The target is a DUF306 domain-containing protein from Acinetobacter gerneri, and the site of interest spans several of its strands and their adjoining loops.

Target sequence: MNKFVVVTLMASAISFVGCASNEPSTHYPISREHGSELLQKRTWVLTHLGSTRTQLKATDNKPSLSFDQSTNRFSGSDGCNRIMGTYKATEQSLLFSAVAGTQMMCQENQQLSANYKQALSKVSRYKASGHHLTLLDAQGTTLLRFESTVQPR

Starting design, a 68-residue minibinder: NPLKNSKLTFYLDVGPGFTKEDLEKFLPLVREDFIRELRKQGVSPEDAARKLRKQDEQMRRALAKYDQ

In silico complex, binder last:
């Protein structure tokens, strides 16, 4: 603080020391979402195919996804079969590759499983926030919505 | 029985870029899921064992694809 500052500042220095602390209430470190980190922390259970809420019973095998950062593998169910593969995620992009799956003939949910896999094949973007995951196509159209009902870790 | 599940069959579809190491890690998970599904559908122990032997043979053939 110079003597100009003294002239201006006997008043003033003070206001910005306050300034130094005036930022304390505007940050939300625990509520701030991180794209890929949050994606990889949860097990995600399907709630919507596009705009249509799924009509699954509590006892049904629900489509699901989880992402393992240590192996770059995703896995889950399509409601009938297991799906597994590799993925690459950035802050907002998500690409699946090297996909493998089983093809069992299930008596129920065949159409759901087919529609789910078709939607997965179009995924190129995502948004993860709190307990919600939205998977989107390249145009930003919502393909799938999930909720986290179990916190892995 | 029109709702019978005697048609529970298993196929493994592996996309391009899937390595042998990937398949080796994937197959135990698939096997566990298959056992669980057989149990859920009430398949007898004898039929389950037969289906598992068939699945294990298919898995062995899939791995052999990469032995070259």
């Amino acid at each position: 603080m110079n003597k100009f500052v003294v002239v201006t500042l006997m008043a003033s220095a003070i206001s910005f020391v306050g300034c130094a602390s005036n930022e304390p209430s505007t940050h939300y470190p625990i509520s701030r979402e991180h794209g890929s980190e949050l994606l990889q922390k949860r097990t995600w259970v399907l709630t919507h195919l596009g705009s249509t809420r799924t009509q699954l019973k509590a006892t049904d095998n629900k489509p699901s996804l989880s992402f393992d950062q240590s192996t770059n593998r995703f896995s889950g169910s399509d409601g009938c079969n297991r799906i597994m593969g590799t993925y690459k995620a950035t802050e907002q992009s998500l690409l699946f590759s090297a996909v493998a799956g089983t093809q069992m003939m299930c008596q129920e949910n065949q159409q759901l499983s087919a529609n789910y896999k078709q939607a997965l094949s179009k995924v190129s973007r995502y948004k993860a926030s709190g307990h919600h995951l939205t998977l989107l196509d390249a145009q930003g159209t919502t393909l799938l919505r999930f909720e986290s009902t179990v916190q892995p870790r | 029985n029109p709702l019978k599940n005697s048609k529970l069959t298993f196929y493994l579809d592996v996309g391009p870029g899937f390595t042998k190491e990937d398949l080796e890690k994937f197959l135990p998970l698939v096997r566990e899921d298959f056992i669980r599904e057989l149990r859920k559908q009430g398949v007898s122990p004898e039929d389950a064992a037969r289906k598992l032997r068939k699945q294990d043979e298919q898995m062995r053939r899939a791995l052999a694809k990469y032995d070259q």

All structures and outcomes described here are computed predictions, and none was measured in an experiment. Each variant was built on the best design so far, called the template, and compared with it. Swapped residues always belong to the binder, and their contact partners to the target.

The first variant combined phenylalanine 18 to valine, leucine 29 to glutamate and valine 30 to alanine, and was predicted to associate far more readily than the start. The start had no reliable placement, so there were no old contacts to compare. In a loop, Val18 rested against target Met84 and Val99. In the first helix, Glu29 formed a salt bridge with Arg82, while Ala30 only grazed the target. Both hydrophobic fit and charge pairing may have helped. This became the template.

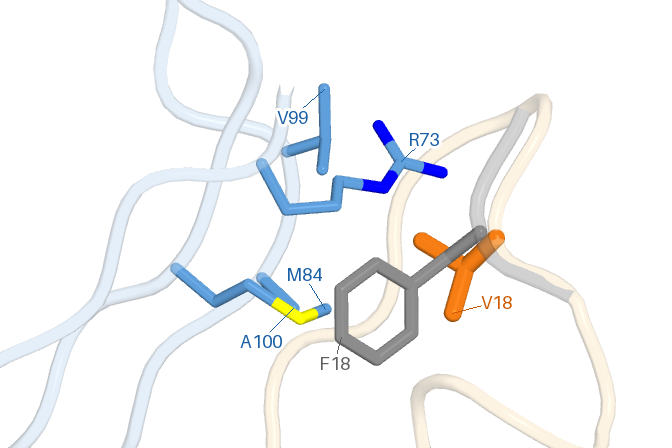
Phenylalanine 18 (gray) to valine (orange) near target Arg73, Met84, Val99 and Ala100 (blue), with the old binder laid onto the new pose. The close-ups each come from a single predicted structure, whose polar contacts are dashed; a bond that most other predictions lack is treated as absent in the text.

The variant with asparagine 1 to proline and tyrosine 11 to lysine was modelled as affinity-enhancing. The contacts did not explain why: position 1 had no lasting partner before or after, and strand position 11 kept its backbone hydrogen bond with target Gln103. Both swaps were carried forward.

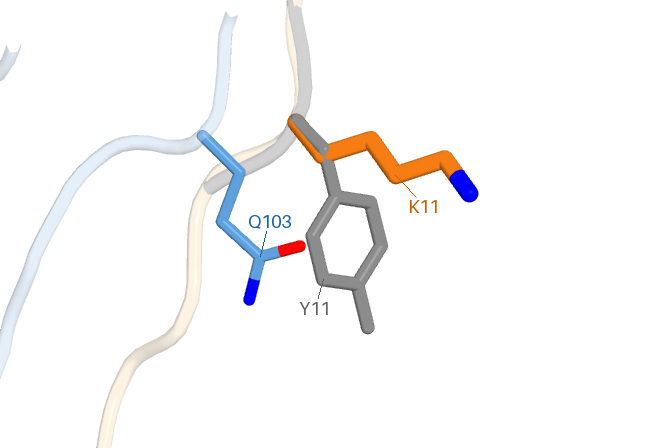
Tyrosine 11 to lysine beside target Gln103.

Swapping lysine 11 to leucine, aspartate 22 to glutamate and aspartate 33 to phenylalanine left predicted binding about the same. The binder sat differently, with the backbone at 11 bonding to Gly101 instead of Gln103 and the salt bridge at 22 moving from Arg73 to Lys88. Phe33 lay against Arg82, Met84, Gly101 and Thr102, perhaps compensating for the lost salt bridge to Arg82. The template stayed.

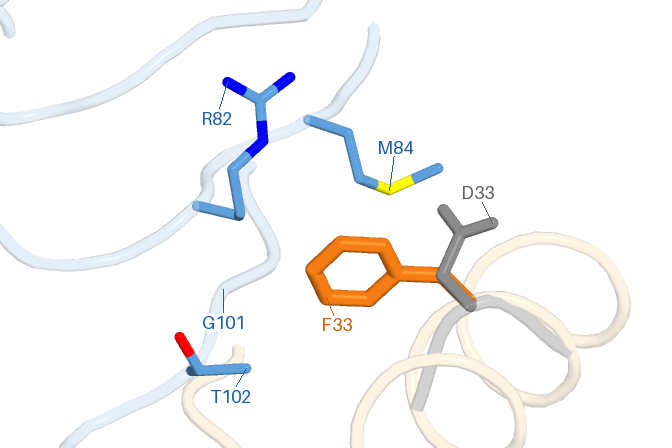
Aspartate 33 to phenylalanine near target Arg82, Met84, Gly101 and Thr102, with the old binder laid onto the new pose.

Introduced together, lysine 11 to asparagine and lysine 40 to asparagine roughly conserved the computed affinity. The bond from 11 to Gln103 survived, as backbone bonds often can when a side chain changes. Helix position 40 lost its salt bridges to Asp60 and Glu108, suggesting that they contributed little. Neither swap was kept.

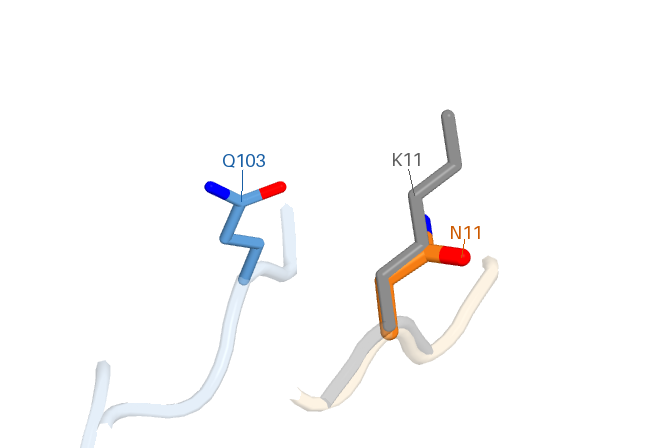
Lysine 11 to asparagine beside target Gln103.

With glycine 17 to aspartate, valine 18 to aspartate and glutamine 41 to lysine, the binder was expected to associate far less readily than the template. Asp18 gained a salt bridge to Arg73 but lost Val99, and the loop's backbone bonds to both residues disappeared. Lys41 lacked the glutamine's hydrogen bond to the Met105 backbone. Placing charge on a hydrophobic patch was plausibly part of the cost. The variant was dropped.

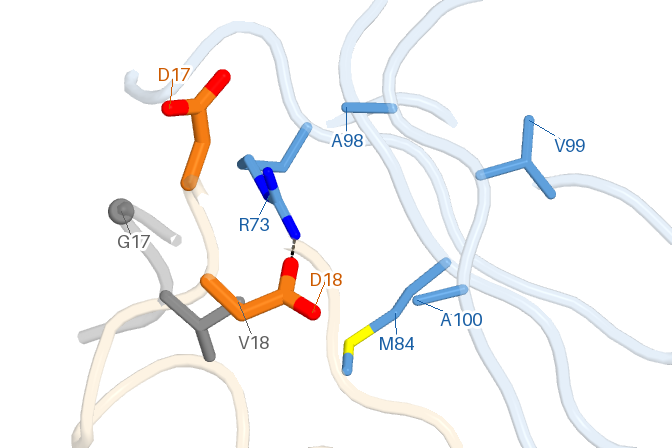
Valine 18 to aspartate and glycine 17 to aspartate near target Arg73, Met84, Ala98 and Val99.

The variant carrying glycine 15 to tyrosine, glutamate 37 to methionine and glutamine 41 to asparagine was modelled as sharply affinity-lowering. Tyr15 added contact with Val99, but Met37 lost Cys106 and the hydrogen bond to the Gln107 backbone, and the shorter Asn41 had no stable partner. The helix probably lost much of its hold on this target loop. The template was retained.

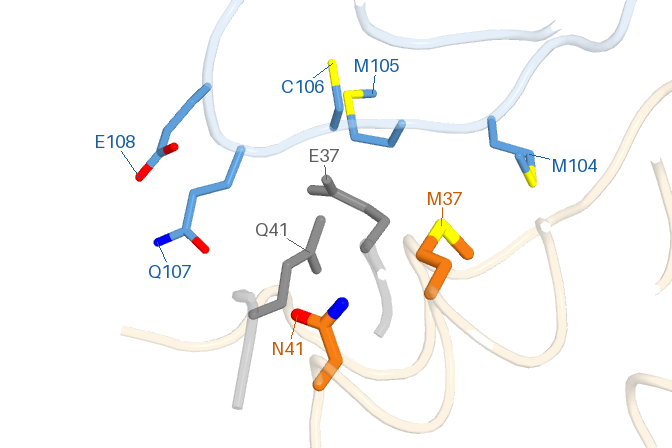
Glutamate 37 to methionine and glutamine 41 to asparagine along target Met104 through Glu108.

Changing phenylalanine 10 to glutamate, phenylalanine 34 to valine and glutamine 41 to valine made predicted binding far weaker. In the template, these positions had met Thr102, brushed Met104 and bonded to Met105, respectively. The variant could not be placed reliably, leaving the cause unresolved, and was set aside.

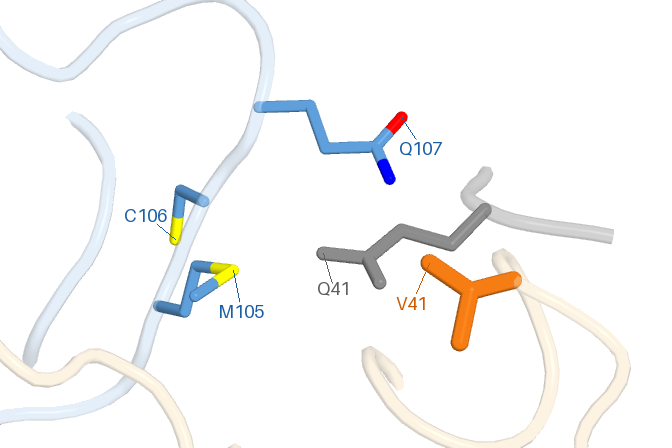
Glutamine 41 to valine with target Met105, Cys106 and Gln107.

Introduced alone, phenylalanine 10 to tryptophan improved the computed affinity. From its loop, Phe10 had leaned on target Thr102, whereas Trp10 reached Met104 as well. The larger ring probably covered more nonpolar surface, and methionine is a good partner for aromatic side chains. This variant became the template.

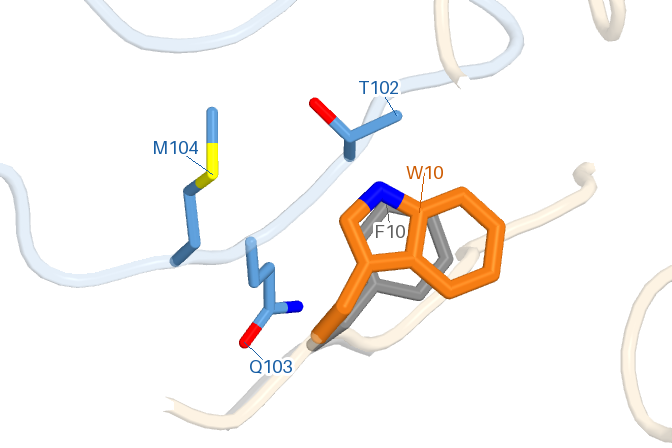
Phenylalanine 10 to tryptophan beside target Thr102, Gln103 and Met104.

The glycine 15 to isoleucine variant was predicted to associate less readily than the template. Ile15 kept the backbone bond to Val99 and added packing there, so the contacts did not account for the decline. The loop may need a backbone shape that glycine adopts more easily than a branched residue. Glycine stayed.

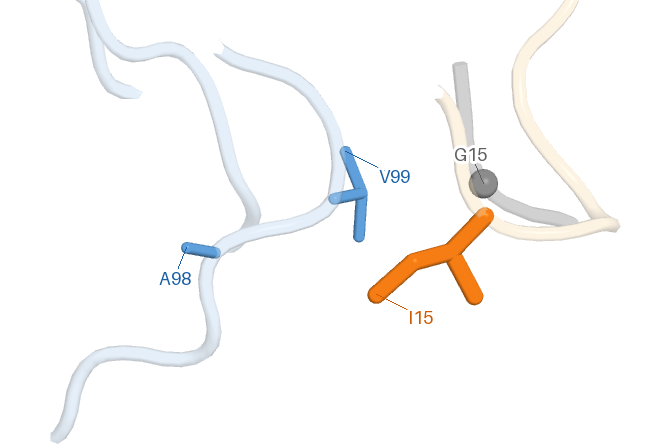
Glycine 15 to isoleucine beside target Ala98 and Val99.

The combination of leucine 8 to isoleucine, lysine 25 to tyrosine and aspartate 33 to leucine was modelled as strongly affinity-lowering. Position 8 left Met105, while 25 and 33 exchanged salt bridges with Asp68 and Arg82, respectively, for packing contacts. Since an earlier variant had tolerated losing Asp33, albeit in another pose, that salt bridge was an uncertain explanation by itself. None of these swaps was kept.

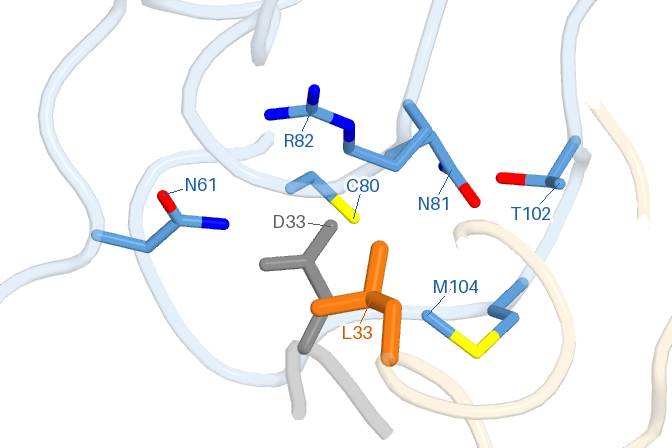
Aspartate 33 to leucine near target Asn81, Arg82 and Met104.

Swapping leucine 8 to tyrosine, aspartate 22 to valine and phenylalanine 34 to histidine made predicted binding weaker. His34 still met Met104 and Val22 still met Met84, but the salt bridge to Arg73 was gone and Tyr8 no longer held Met105. Either loss may have mattered, and the template stood.

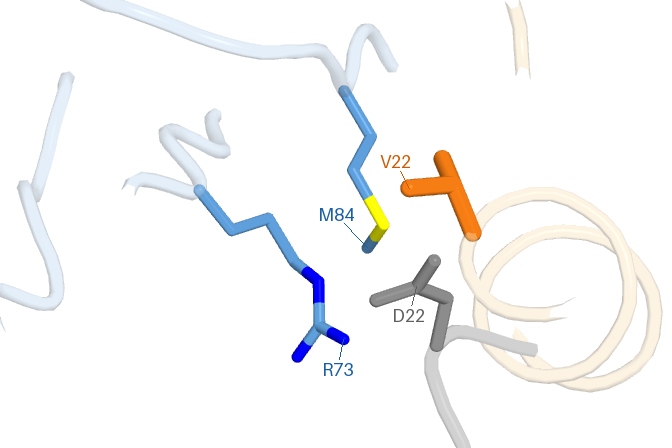
Aspartate 22 to valine near target Arg73 and Met84.

Introduced together, aspartate 22 to tryptophan, aspartate 33 to tyrosine and glutamine 41 to lysine severely compromised the computed affinity. No dependable pose emerged. The swaps removed acidic partners of Arg73 and Arg82 along with the amide that had bonded to Met105, perhaps too much polar pairing to lose at once. The variant was discarded.

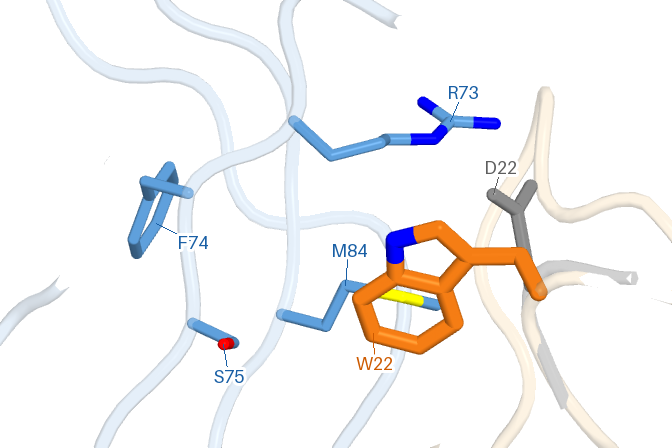
Aspartate 22 to tryptophan near target Arg73, Phe74, Ser75 and Met84, with the variant laid onto the template's pose.

With leucine 8 to lysine and glutamate 37 to glutamine, the binder was expected to associate far less readily. Lys8 still lay against Met105, but Gln37 lost Cys106 and the bond to the Gln107 backbone, and the binder's unchanged Gln41 lost its contacts too. A neutral amide accepts hydrogen bonds less strongly than a carboxylate, which may have loosened this end of the helix. The template was kept.

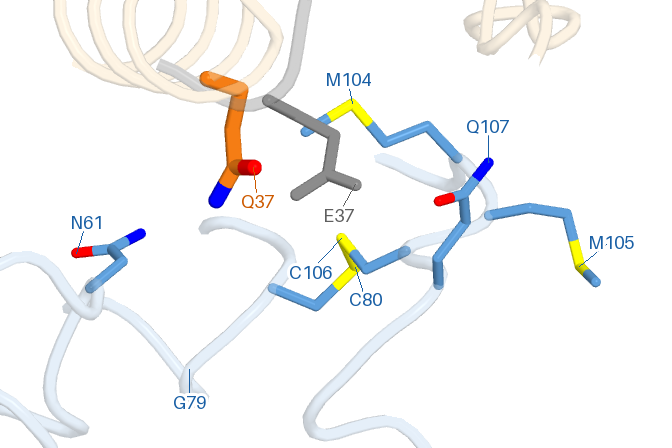
Glutamate 37 to glutamine near target Met104, Met105, Cys106 and Gln107.

The proline 16 to leucine variant was modelled as roughly affinity-preserving. Both residues only skimmed target Val99, so this loop side chain seemed to have little role at the interface. Proline remained.

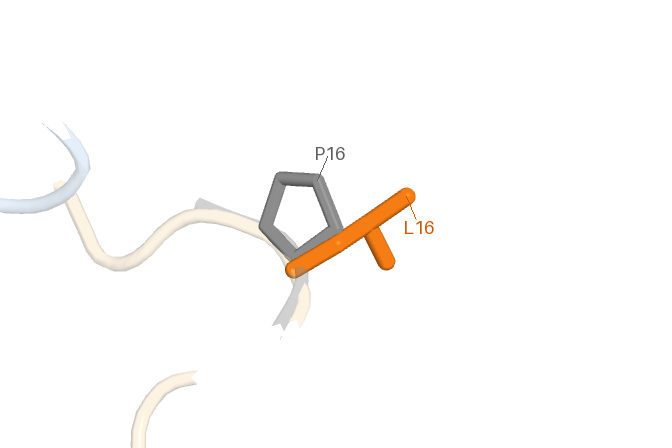
Proline 16 to leucine, with no target residue close enough to be drawn.

Changing arginine 36 to tryptophan made little difference to predicted binding. Arg36 had rested against Asn61, whereas Trp36 lay against Thr59 and Asp60 and hydrogen-bonded to the Thr59 backbone. The exchange was apparently about even, and it was not carried forward.

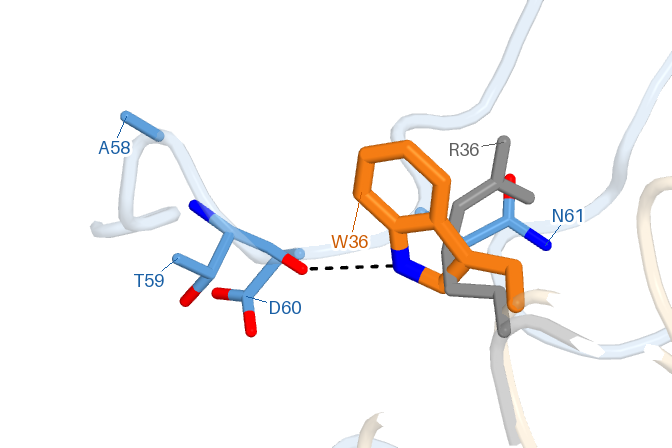
Arginine 36 to tryptophan beside target Ala58, Thr59, Asp60 and Asn61.

Introduced as a pair, phenylalanine 26 to isoleucine and glutamine 41 to tyrosine greatly reduced the computed affinity. The Phe26 ring had spanned Arg82, Ile83, Met84, Gly101 and Thr102, of which the smaller Ile26 kept only Arg82 and Met84. Tyr41 touched Gln107 but made no bond to Met105. Either swap could have been responsible, and neither was kept.

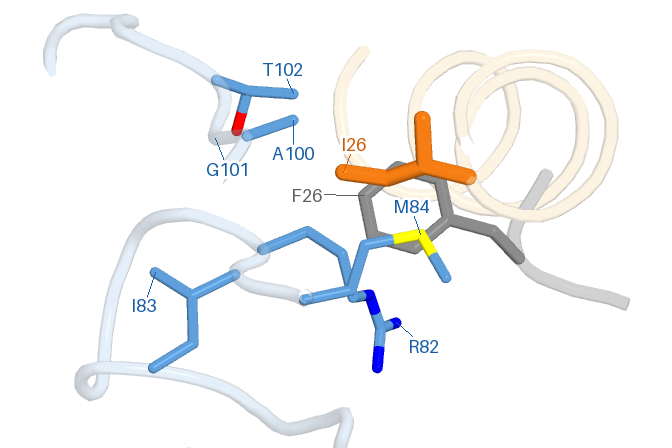
Phenylalanine 26 to isoleucine near target Arg82, Ile83, Met84, Gly101 and Thr102.

The variant with phenylalanine 34 to leucine and arginine 36 to proline was predicted to associate far less readily than the template. Leu34 scarcely reached Met104, Pro36 lost Asn61, and binder Leu8 came off Met105. Because tryptophan had been tolerated at 36, proline's tendency to disrupt a helix, or the loss of the ring at 34, seemed a likelier cause than the missing arginine. The template stayed.

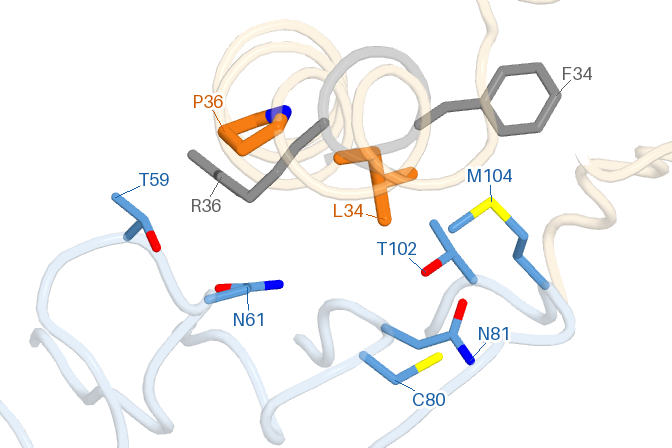
Phenylalanine 34 to leucine and arginine 36 to proline near target Thr59, Asn61, Thr102 and Met104.

The best design overall was therefore the template carrying Pro1, Trp10, Lys11, Val18, Glu29 and Ala30. It had a confidently modelled interface and was predicted to bind far better than the start.

Final sequence: PPLKNSKLTWKLDVGPGVTKEDLEKFLPEAREDFIRELRKQGVSPEDAARKLRKQDEQMRRALAKYDQ

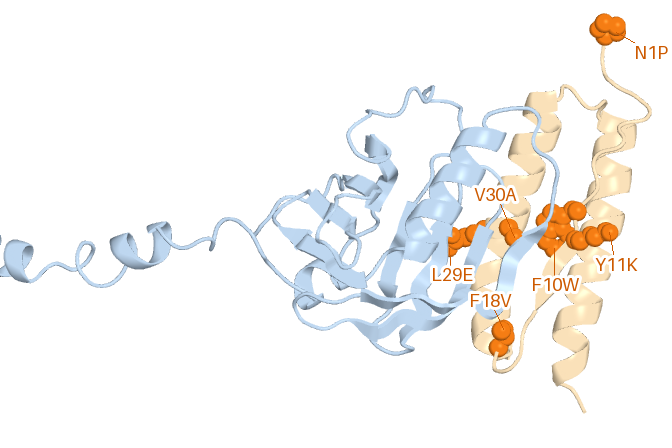
The whole final complex, with the target pale blue, the binder pale orange and the side chains that differ from the start as orange spheres.

The predictions favored a binder that paired its backbone, at Lys11, Asp13 and Gly15, with the target strand running from Val99 to Gln103. Around that pairing, they favored hydrophobic side chains on the target's methionines: Leu8 on Met105, aromatic Trp10 and Phe34 on Met104, and compact Val18 and the broad Phe26 ring on Met84. The binder's helix supplied complementary charges, with Asp22 facing target Arg73, Lys25 facing Asp68, and Glu29 and Asp33 facing Arg82. Further along it, the Glu37 carboxylate and Gln41 amide bonded to the target's loop backbone. Every variant that replaced either fared far worse, although neither was swapped alone.

Binder positions 11, 16, 36 and 40 appeared to allow some choice of side chain. The predictions argued against replacing Gly15 with something bulky and, less certainly because those swaps came in groups, against acidic residues at 17 and 18, smaller side chains at 26 and 34, proline at 36, and changes that pulled the binder away from target Met105 through Gln107.